Engineer: Which surface of the target does the binder cover? The target is pyridoxamine 5'-phosphate oxidase from Bacillota, and the binder is an antibody Fv.

Target: MDEVLKFLTDNKVFYLATVNGDAPALRPFGFAMKYNNKLYFCTANTKNVYKQLKANPKMQISATSPEGKWLRLNGKAVFNTSKESQEAVLNTMPMLKNMYTVGDPTFETFYIDQADATFYDMQGNSHNVKF

Starting design: VH: EVQLVESGGGLIQPGGSLRLSCVVSGFTVSSYRMSWIRQAPGKGLEWVSVILHDGKTYYADSVKGRFTISRDSSQNTLYLQMNSLRAEDTAVYYCARIINGFDAWGQGTLVTVSS VL: DIQMTQSPSPLSASVGDRVTITCQASQDILDYLNWYQQKPGKAPKLLIHDQEPANAGVPSRFSGSGSGTDFTFTISSLQPEDIATYYCQQSYNLPLTFGGGTKVEIK

Predicted complex (target, then binder):
């Protein structure tokens, strides 16, 4: 898990895929944190990514580095929003305080469950981490 | 039906004060982030201020210290108190709700600041 | 502050043409960019939120794409009722900022 978090945060932008009916849907994300020994993300419950993950929790993340390494991460979203998790998000990325507050009914946090991450390099090597 | 109606615009001299009102219906004013946006005649849109769900407020630098956004849930109304008005504050002022972007707007009220 | 540069402005096109408007942010804003339509004498109307239609009522000819700093708004087949000024707006950080607008006219 720590290797995945480091890769996502070092490379700043990653892409999160969801199932939208019978089609994929994809958007950039810029936030990840470790919270209660799980890899957490956040969104608003008014957004399509939330609705899609509630209908089908299957998700995939891809991220790349400037050196040509990349990550593929599969898993399932589990929404687990509390005032404590919202506070943890805002402490990790204080910029979000301009838009959200603790107790905001639209502010959702979720973690990835059954995570299966594969790292690739430019030499054709890979390694796998599960959590 | 969601509706936002601004009022309180008019002609005022530089240095004067004016209070804009925005009466909302179809939702509770404190349930969502609410904003004021302005548009000078023949110009583009400029964000002015926002009030968050918990009552925190933020302002554009051009109005900070002179304008105050507030709301009254019992009247279901958003306010903009404008003090120390300048010629560059001349604009149509819109109130808007924020859910996914500015998803609902009023029709606007004109403020003209001229000597 | 995040600067939003919008082009072209103005734009003239014929009914049925594909119209493309670009919007460039001065920094990476992920996909947090919105598009508004403003008809003369009216309040702006949200069409596109984070590169998706704002609601089911938005005509399918309107679309938005892009992420990072470069964004595109497209009208696939221009209709007479699409005469308006179009604005992009970033919602990544305060202060919220708009592009300068693109006035779309029928030639």
């Amino acid at each position: 898990m720590d290797e995945v978090l480091k890769f996502l945060t070092d490379n700043k932008v990653f892409y999160l895929a969801t199932v939208n009916g019978d089609a994929p849907a994809l958007r950039p994300f810029g936030f990840a944190m470790k919270y209660n020994n799980k890899l957490y993300f956040c969104t608003a419950n008014t957004k399509n990514v939330y609705k899609q993950l509630k209908a089908n929790p299957k998700m995939q993340i891809s991220a790349t580095s400037p050196e040509g390494k990349w990550l593929r991460l599969n898993g399932k979203a589990v929404f687990n929003t509390s005032k404590e998790s919202q506070e943890a998000v805002l402490n990790t990325m204080p910029m979000l305080k301009n838009m959200y507050t603790v107790g905001d009914p639209t502010f959702e946090t979720f973690y990835i469950d059954q995570a299966d991450a594969t790292f690739y390099d430019m030499q054709g090597n890979s390694h796998n981490v599960k959590f | 039906e969601v509706q936002l109606v601004e009022s309180g615009g008019g002609l005022i001299q530089p240095g004067g004060s004016l209070r804009l009102s925005c009466v909302v219906s179809g939702f509770t004013v404190s349930s969502y982030r609410m904003s004021w946006i302005r548009q000078a005649p023949g110009k583009g849109l400029e964000w002015v201020s926002v009030i968050l769900h918990d009552g925190k407020t933020y302002y554009a630098d051009s109005v900070k210290g002179r304008f105050t956004i507030s709301r009254d849930s019992s009247q279901n109304t958003l306010y903009l108190q404008m003090n120390s008005l300048r010629a560059e504050d001349t604009a149509v002022y819109y109130c808007a709700r924020i859910i996914n972007g500015f998803d609902a707007w009023g029709q606007g009220t004109l403020v003209t600041v001229s000597s | 502050d995040i600067q939003m540069t919008q082009s072209p402005s103005p734009l003239s096109a014929s009914v049925g043409d594909r119209v493309t408007i670009t919007c460039q942010a001065s920094q990476d804003i992920l996909d947090y960019l919105n598009w508004y339509q403003q008809k003369p004498g009216k309040a702006p109307k949200l069409l596109i939120h984070d590169q998706e239609p704002a609601n089911a009522g938005v005509p399918s000819r309107f679309s938005g794409s892009g992420s990072g700093t470069d964004f595109t708004f497209t009208i696939s087949s221009l209709q007479p009722e699409d005469i308006a000024t179009y604005y992009c707006q970033q919602s990544y950080n305060l202060p919220l900022t708009f592009g300068g607008g693109t006035k779309v006219e029928i030639k």

Analyst: It covers the target's helix and loop from Met95 to Pro105, the stretch from Thr46 to Asn48, and a nonpolar patch at Val13 and Pro28. Every structure and outcome here is computed rather than measured. Binder residues carry VH or VL, and unlabelled residues are the target's. Numbering is sequential along each chain.

Engineer: After VL D50P and VL Y92F, how well does this binder bind?

Analyst: Less well, the predictions say. VL Asp50 forms a salt bridge with Lys47 and VL Tyr92 rests on Met95, but the variant cannot be placed reliably. Proline removes the charge and constrains the backbone, a plausible cause, though this trial does not separate the mutations.

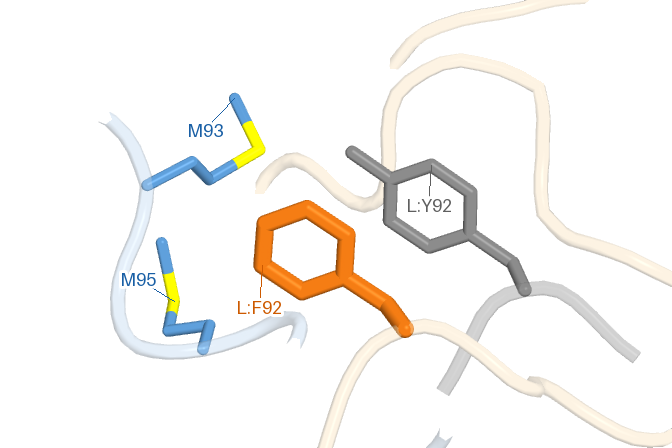
VL Y92F near target Met93 and Met95, with the old side chain gray, the new one orange and target residues blue. In every panel, a dashed line is a polar contact in that particular model; the text goes by what most predictions agree on, which may be fewer bonds.

Engineer: If we make VH H53I and VH D54T, do we lose predicted affinity?

Analyst: Yes, it is predicted to fall. VH His53 lies against Pro105 and VH Asp54 against Thr101, and replacing both leaves the binding mode uncertain. Adjacent beta-branched residues may suit this CDR-H2 turn poorly. The starting design remains the baseline.

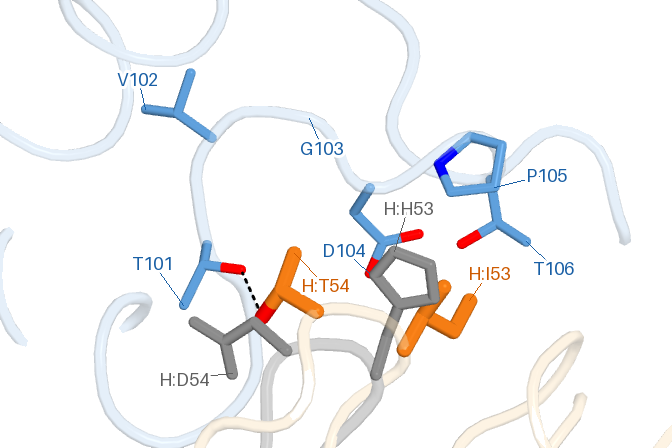
VH H53I and VH D54T beside target residues Thr101 to Thr106.

Engineer: What happens to predicted affinity when VL S91A and VL Y92F are introduced?

Analyst: Predicted affinity rises, and this becomes the baseline. VL Ser91 has no consistent contact, whereas alanine grazes Met99. VL Phe92 keeps tyrosine's contact with Met95, while VL Leu94 loses Met99. Shedding hydroxyls beside methionines may help, but neither mutation can take the credit alone.

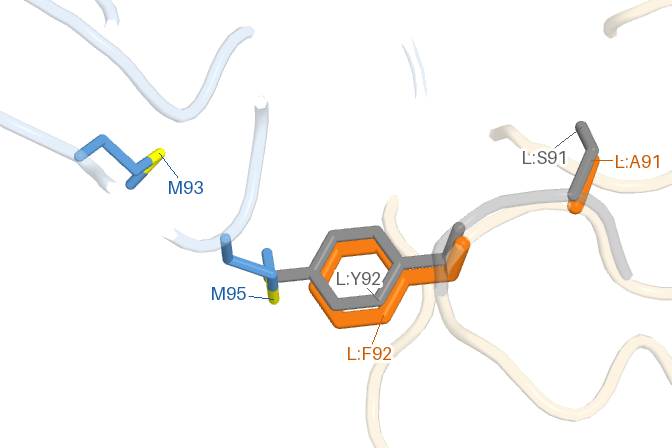
VL S91A and VL Y92F with target Met93 and Met95.

Engineer: How well does it bind after VH Y58R?

Analyst: Far better, by prediction, so the mutation is kept. In the baseline, tyrosine only brushes Lys97 and Asn98, whereas arginine hydrogen-bonds to the Lys97 backbone. VH Leu52 and VL Leu94 pick up Met99, and VH His53 moves its hydrogen bond from Thr101 to Asp104. A long, positive donor probably suits the exposed carbonyls at this helix end.

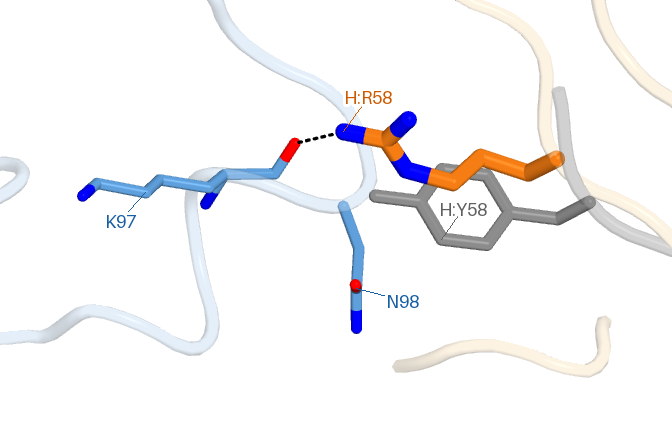
VH Y58R beside target Lys97 and Asn98.

Engineer: Do we lose predicted affinity with VH H53K and VH D54Q?

Analyst: Yes, computed affinity drops. Histidine hydrogen-bonds to Asp104 and lies against it and Pro105. Lysine gives up Pro105 but makes a salt bridge with Asp104 and a hydrogen bond to Thr106. Glutamine keeps aspartate's contact with Thr101 and adds a hydrogen bond. Those gains don't explain the drop, though losing a ring against Pro105 might.

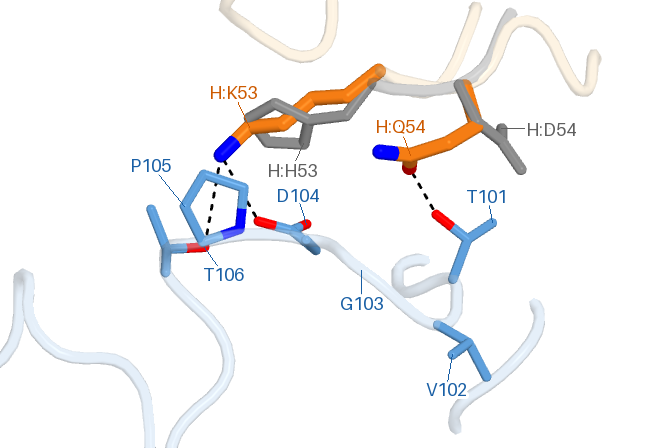
VH H53K and VH D54Q along target residues Thr101 to Thr106.

Engineer: What happens when VH R33T and VH L52I go in?

Analyst: Predicted affinity falls sharply. VH Arg33 presses against Met99 and hydrogen-bonds to its backbone, while VH Leu52 touches Met99 and Thr101. No dependable complex emerges for the variant. Threonine is probably too short to make arginine's bond, although isoleucine's different branching could also matter.

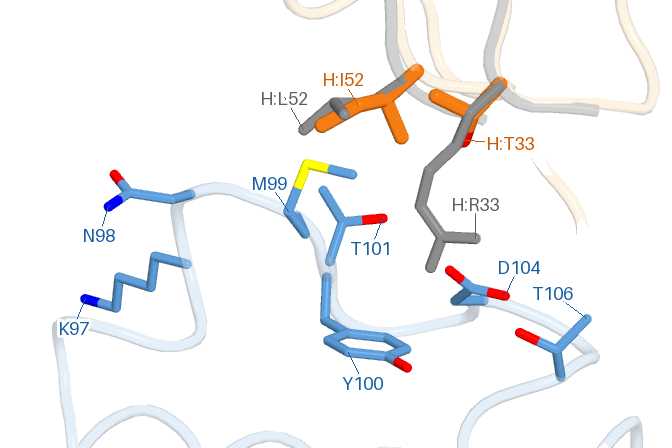
VH R33T and VH L52I laid onto the earlier design's pose, near target Lys97 to Thr101, Asp104 and Thr106.

Engineer: After VH R33H and VH N100S, how well does it bind?

Analyst: Much less well, according to the predictions. The baseline has VH Arg33 bonded to the Met99 backbone, and VH Asn100 hydrogen-bonded to both the backbone and side chain of Thr46. The variant's placement is unreliable. Both replacements are shorter, so two separate anchors may be weakened together.

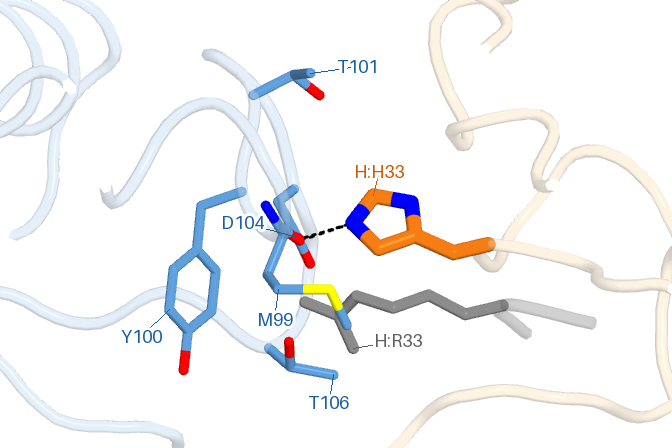
VH R33H near target Met99, Tyr100, Thr101, Asp104 and Thr106.

Engineer: If we make VH R33I and VH I99N, does predicted affinity suffer?

Analyst: Yes, a large loss is predicted. Isoleucine's side chain cannot donate arginine's hydrogen bond to Met99, and asparagine puts a polar group where VH Ile99 leans on Thr46. The new contacts cannot be trusted. Replacing VH Arg33 is common to these three steep losses, which implicates it without isolating it.

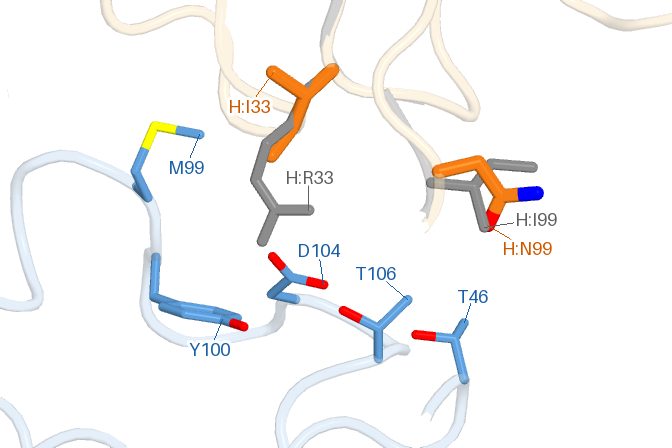
VH R33I and VH I99N superimposed on the earlier design's pose, with target Thr46, Met99, Tyr100, Asp104 and Thr106.

Engineer: What do VH L52W and VL E52Y do to predicted affinity?

Analyst: It falls in the model. Tryptophan keeps Thr101 but trades leucine's Met99 contact for Asn98, and tyrosine touches Asn48 without glutamate's hydrogen bond. VH Lys56 gains Thr101 and a bond to the Lys97 backbone, but VH Arg33 lets go of Met99 and VH His53 loses its bond to Asp104. The bulky indole may displace its neighbours.

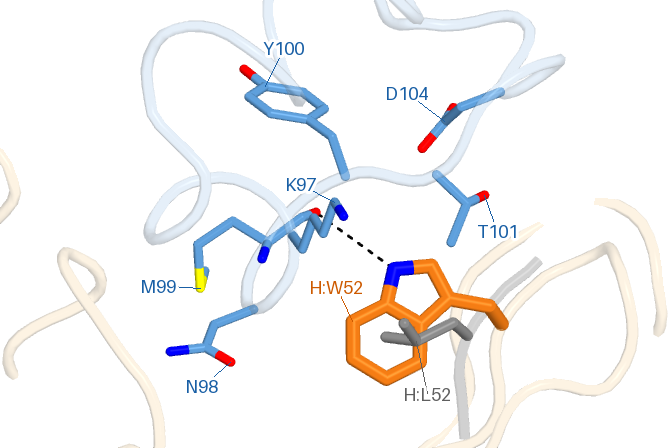
VH L52W with target Lys97 to Thr101 and Asp104.

Engineer: How well does it bind with VL F92V and VL N93S?

Analyst: Far less well, as modelled. VL Phe92 and VL Asn93 both sit against Met95, and the asparagine hydrogen-bonds to Asn98. Neither valine nor serine holds a lasting contact, so they seem too small to reach the helix from CDR-L3.

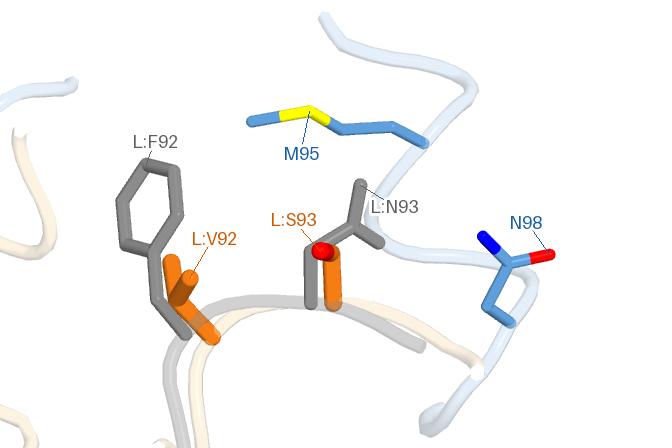
VL F92V and VL N93S with target Met95 and Asn98.

Engineer: Does VL E52L cost us predicted affinity?

Analyst: Yes, affinity is expected to fall. Leucine still touches Asn48 but cannot accept the hydrogen bond that glutamate does. Tyrosine also lacks that bond in the earlier trial, which suggests that merely covering this amide is not enough.

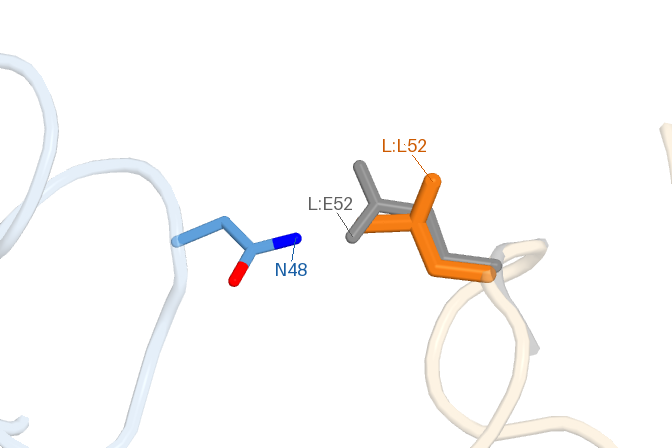
VL E52L beside target Asn48.

Engineer: What happens when VL L30F is introduced?

Analyst: Computed affinity falls. Leucine covers Val13 and Pro28, and phenylalanine keeps both while extending to Phe29 and Gly30. Elsewhere, VH His53 loses its hydrogen bond to Asp104. The local contacts don't explain the loss, though the larger ring may shift how the Fv sits.

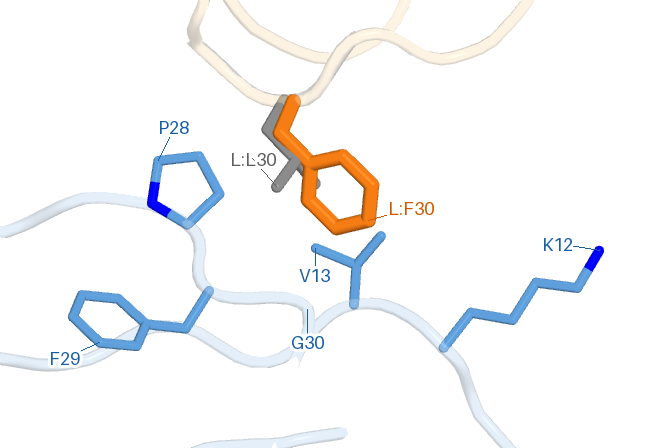
VL L30F with target Lys12, Val13, Pro28, Phe29 and Gly30.

Engineer: After VH H53Y and VL Y32E, how well does it bind?

Analyst: It is predicted to bind better, and both mutations join the baseline. VH Tyr53 gives up histidine's hydrogen bond to Asp104 but lies across Gly103 as well as Asp104 and Pro105. VL Tyr32 only skims Lys47, whereas glutamate forms a salt bridge with it. VL Leu30 also gains Phe29. The broader ring, the charge pairing or both could be responsible.

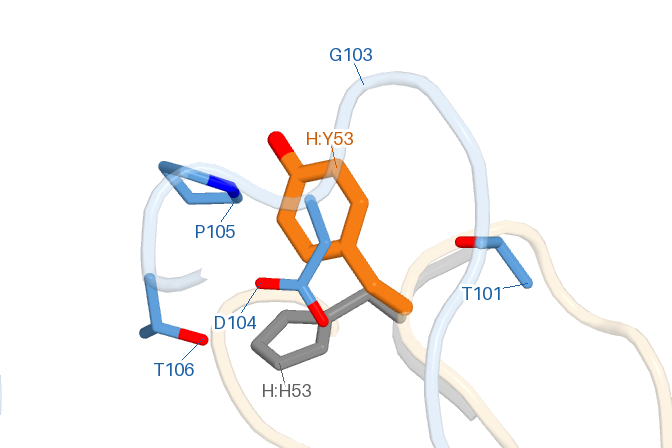
VH H53Y with target Thr101 and Gly103 to Thr106.

Engineer: If we make VH D54R, do we lose predicted affinity?

Analyst: No, it is modelled as about the same, and the baseline keeps aspartate. The contact with Thr101 goes, and arginine lands near the like charge of Lys83. VH Lys56 takes up Thr101, while VH Arg33 loses a contact with Tyr100. Tolerance of a charge reversal suggests that this position contributes little.

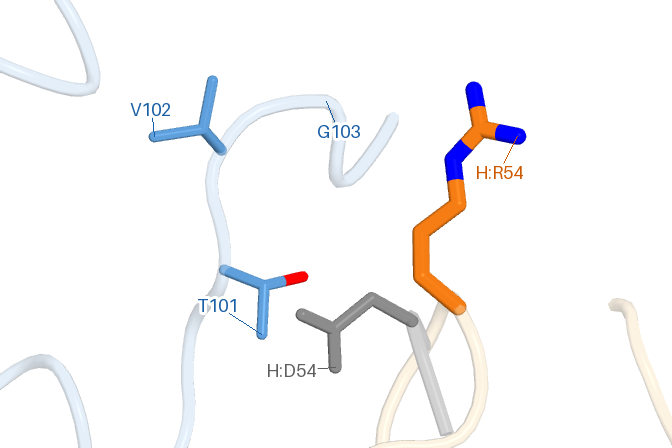
VH D54R near target Thr101, Val102 and Gly103.

Engineer: What happens to predicted affinity with VH R33K and VH K56S?

Analyst: It is predicted to rise, making this the baseline. Lysine keeps arginine's packing and backbone hydrogen bond at Met99, drops Tyr100, and adds a salt bridge with Asp104. VH Lys56 has no stable contact, and serine just reaches Thr101. VH Arg58 also gains a bond to the Asn98 backbone. The salt bridge is an attractive explanation, but the mutations are not tested apart.

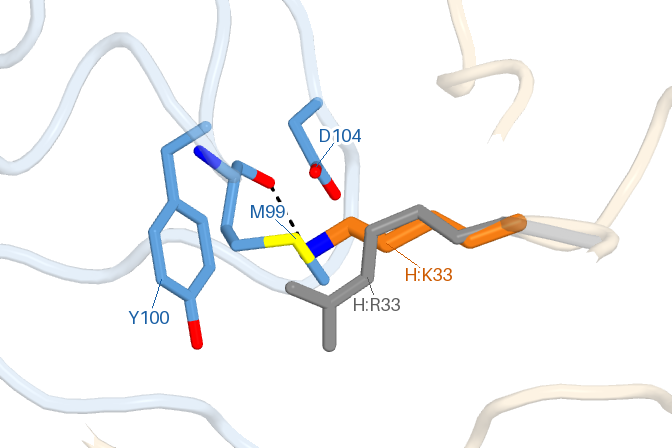
VH R33K with target Met99, Tyr100 and Asp104.

Engineer: How well does it bind after VH I99W?

Analyst: About as well as before, by prediction, so isoleucine stays. Tryptophan keeps the Thr46 contact and adds Thr106, but neighbouring VH Asn100 loses its packing and hydrogen bonds with Thr46. The gain and loss may cancel.

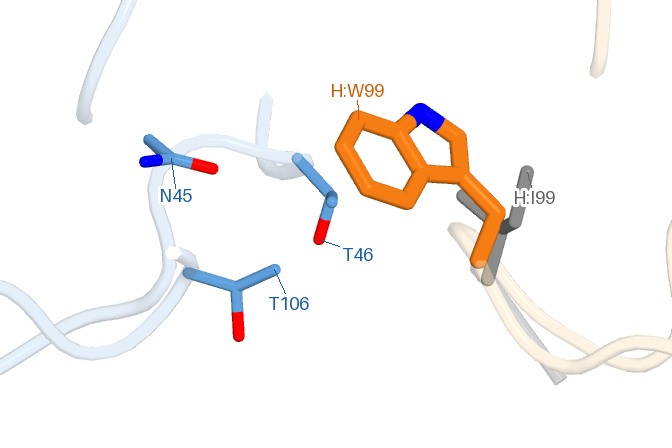
VH I99W near target Asn45, Thr46 and Thr106.

Engineer: With VH R58Q and VL D31Y, do we lose predicted affinity?

Analyst: Yes, the computed loss is large. Arginine hydrogen-bonds to the backbones of Lys97 and Asn98, whereas glutamine scarcely reaches Asn98. Tyrosine keeps aspartate's Pro28 contact and adds Arg27. Given the large predicted gain from VH Y58R alone, losing arginine is the likelier cause, though tyrosine may contribute.

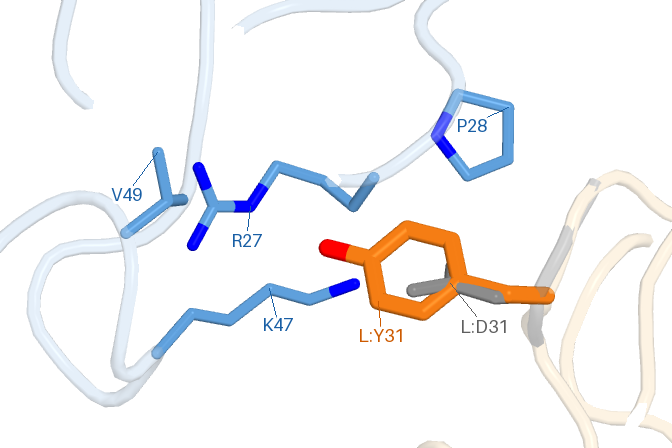
VL D31Y with target Arg27, Pro28, Lys47 and Val49.

Engineer: Which design comes out best overall?

Analyst: The one carrying VH R33K, H53Y, K56S and Y58R with VL Y32E, S91A and Y92F. It is predicted to bind far better than the start, and its interface is modelled with confidence.

Final design: VH: EVQLVESGGGLIQPGGSLRLSCVVSGFTVSSYKMSWIRQAPGKGLEWVSVILYDGSTRYADSVKGRFTISRDSSQNTLYLQMNSLRAEDTAVYYCARIINGFDAWGQGTLVTVSS VL: DIQMTQSPSPLSASVGDRVTITCQASQDILDELNWYQQKPGKAPKLLIHDQEPANAGVPSRFSGSGSGTDFTFTISSLQPEDIATYYCQQAFNLPLTFGGGTKVEIK

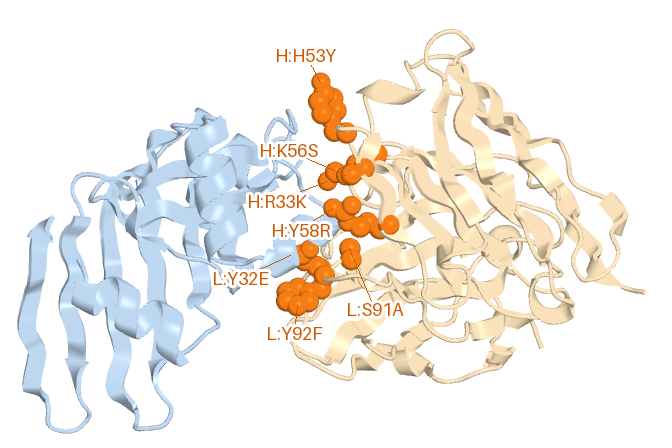
The whole final complex, with the target pale blue, the binder pale orange and side chains that differ from the start as orange spheres.

Engineer: So what does this target want from a binder?

Analyst: The predictions favor long, positive hydrogen-bond donors at the helix end. VH Arg58, bonded to the Lys97 and Asn98 backbones, has the clearest support. VH Lys33 reaches both the Met99 backbone and Asp104.

Around them, the favored design packs VL Phe92 against Met95, VH Leu52 and VL Leu94 against Met99, a ring at VH position 53 over Pro105, and VL Leu30 on Val13 and Pro28. Polar sites get matching partners: VL Asp50 and VL Glu32 for Lys47, VL Glu52 for Asn48, VL Asn93 for Asn98, and VH Asn100 for Thr46.

The predictions disfavor losing the hydrogen bond at VL position 52 or enlarging VL Leu30 to phenylalanine. Paired mutations also argue, less directly, against shorter neutral residues at VH positions 33 and 58, tryptophan at VH position 52, and small side chains at VL positions 92 and 93. Extra contacts alone do not ensure better predicted binding, especially when existing hydrogen bonds are lost.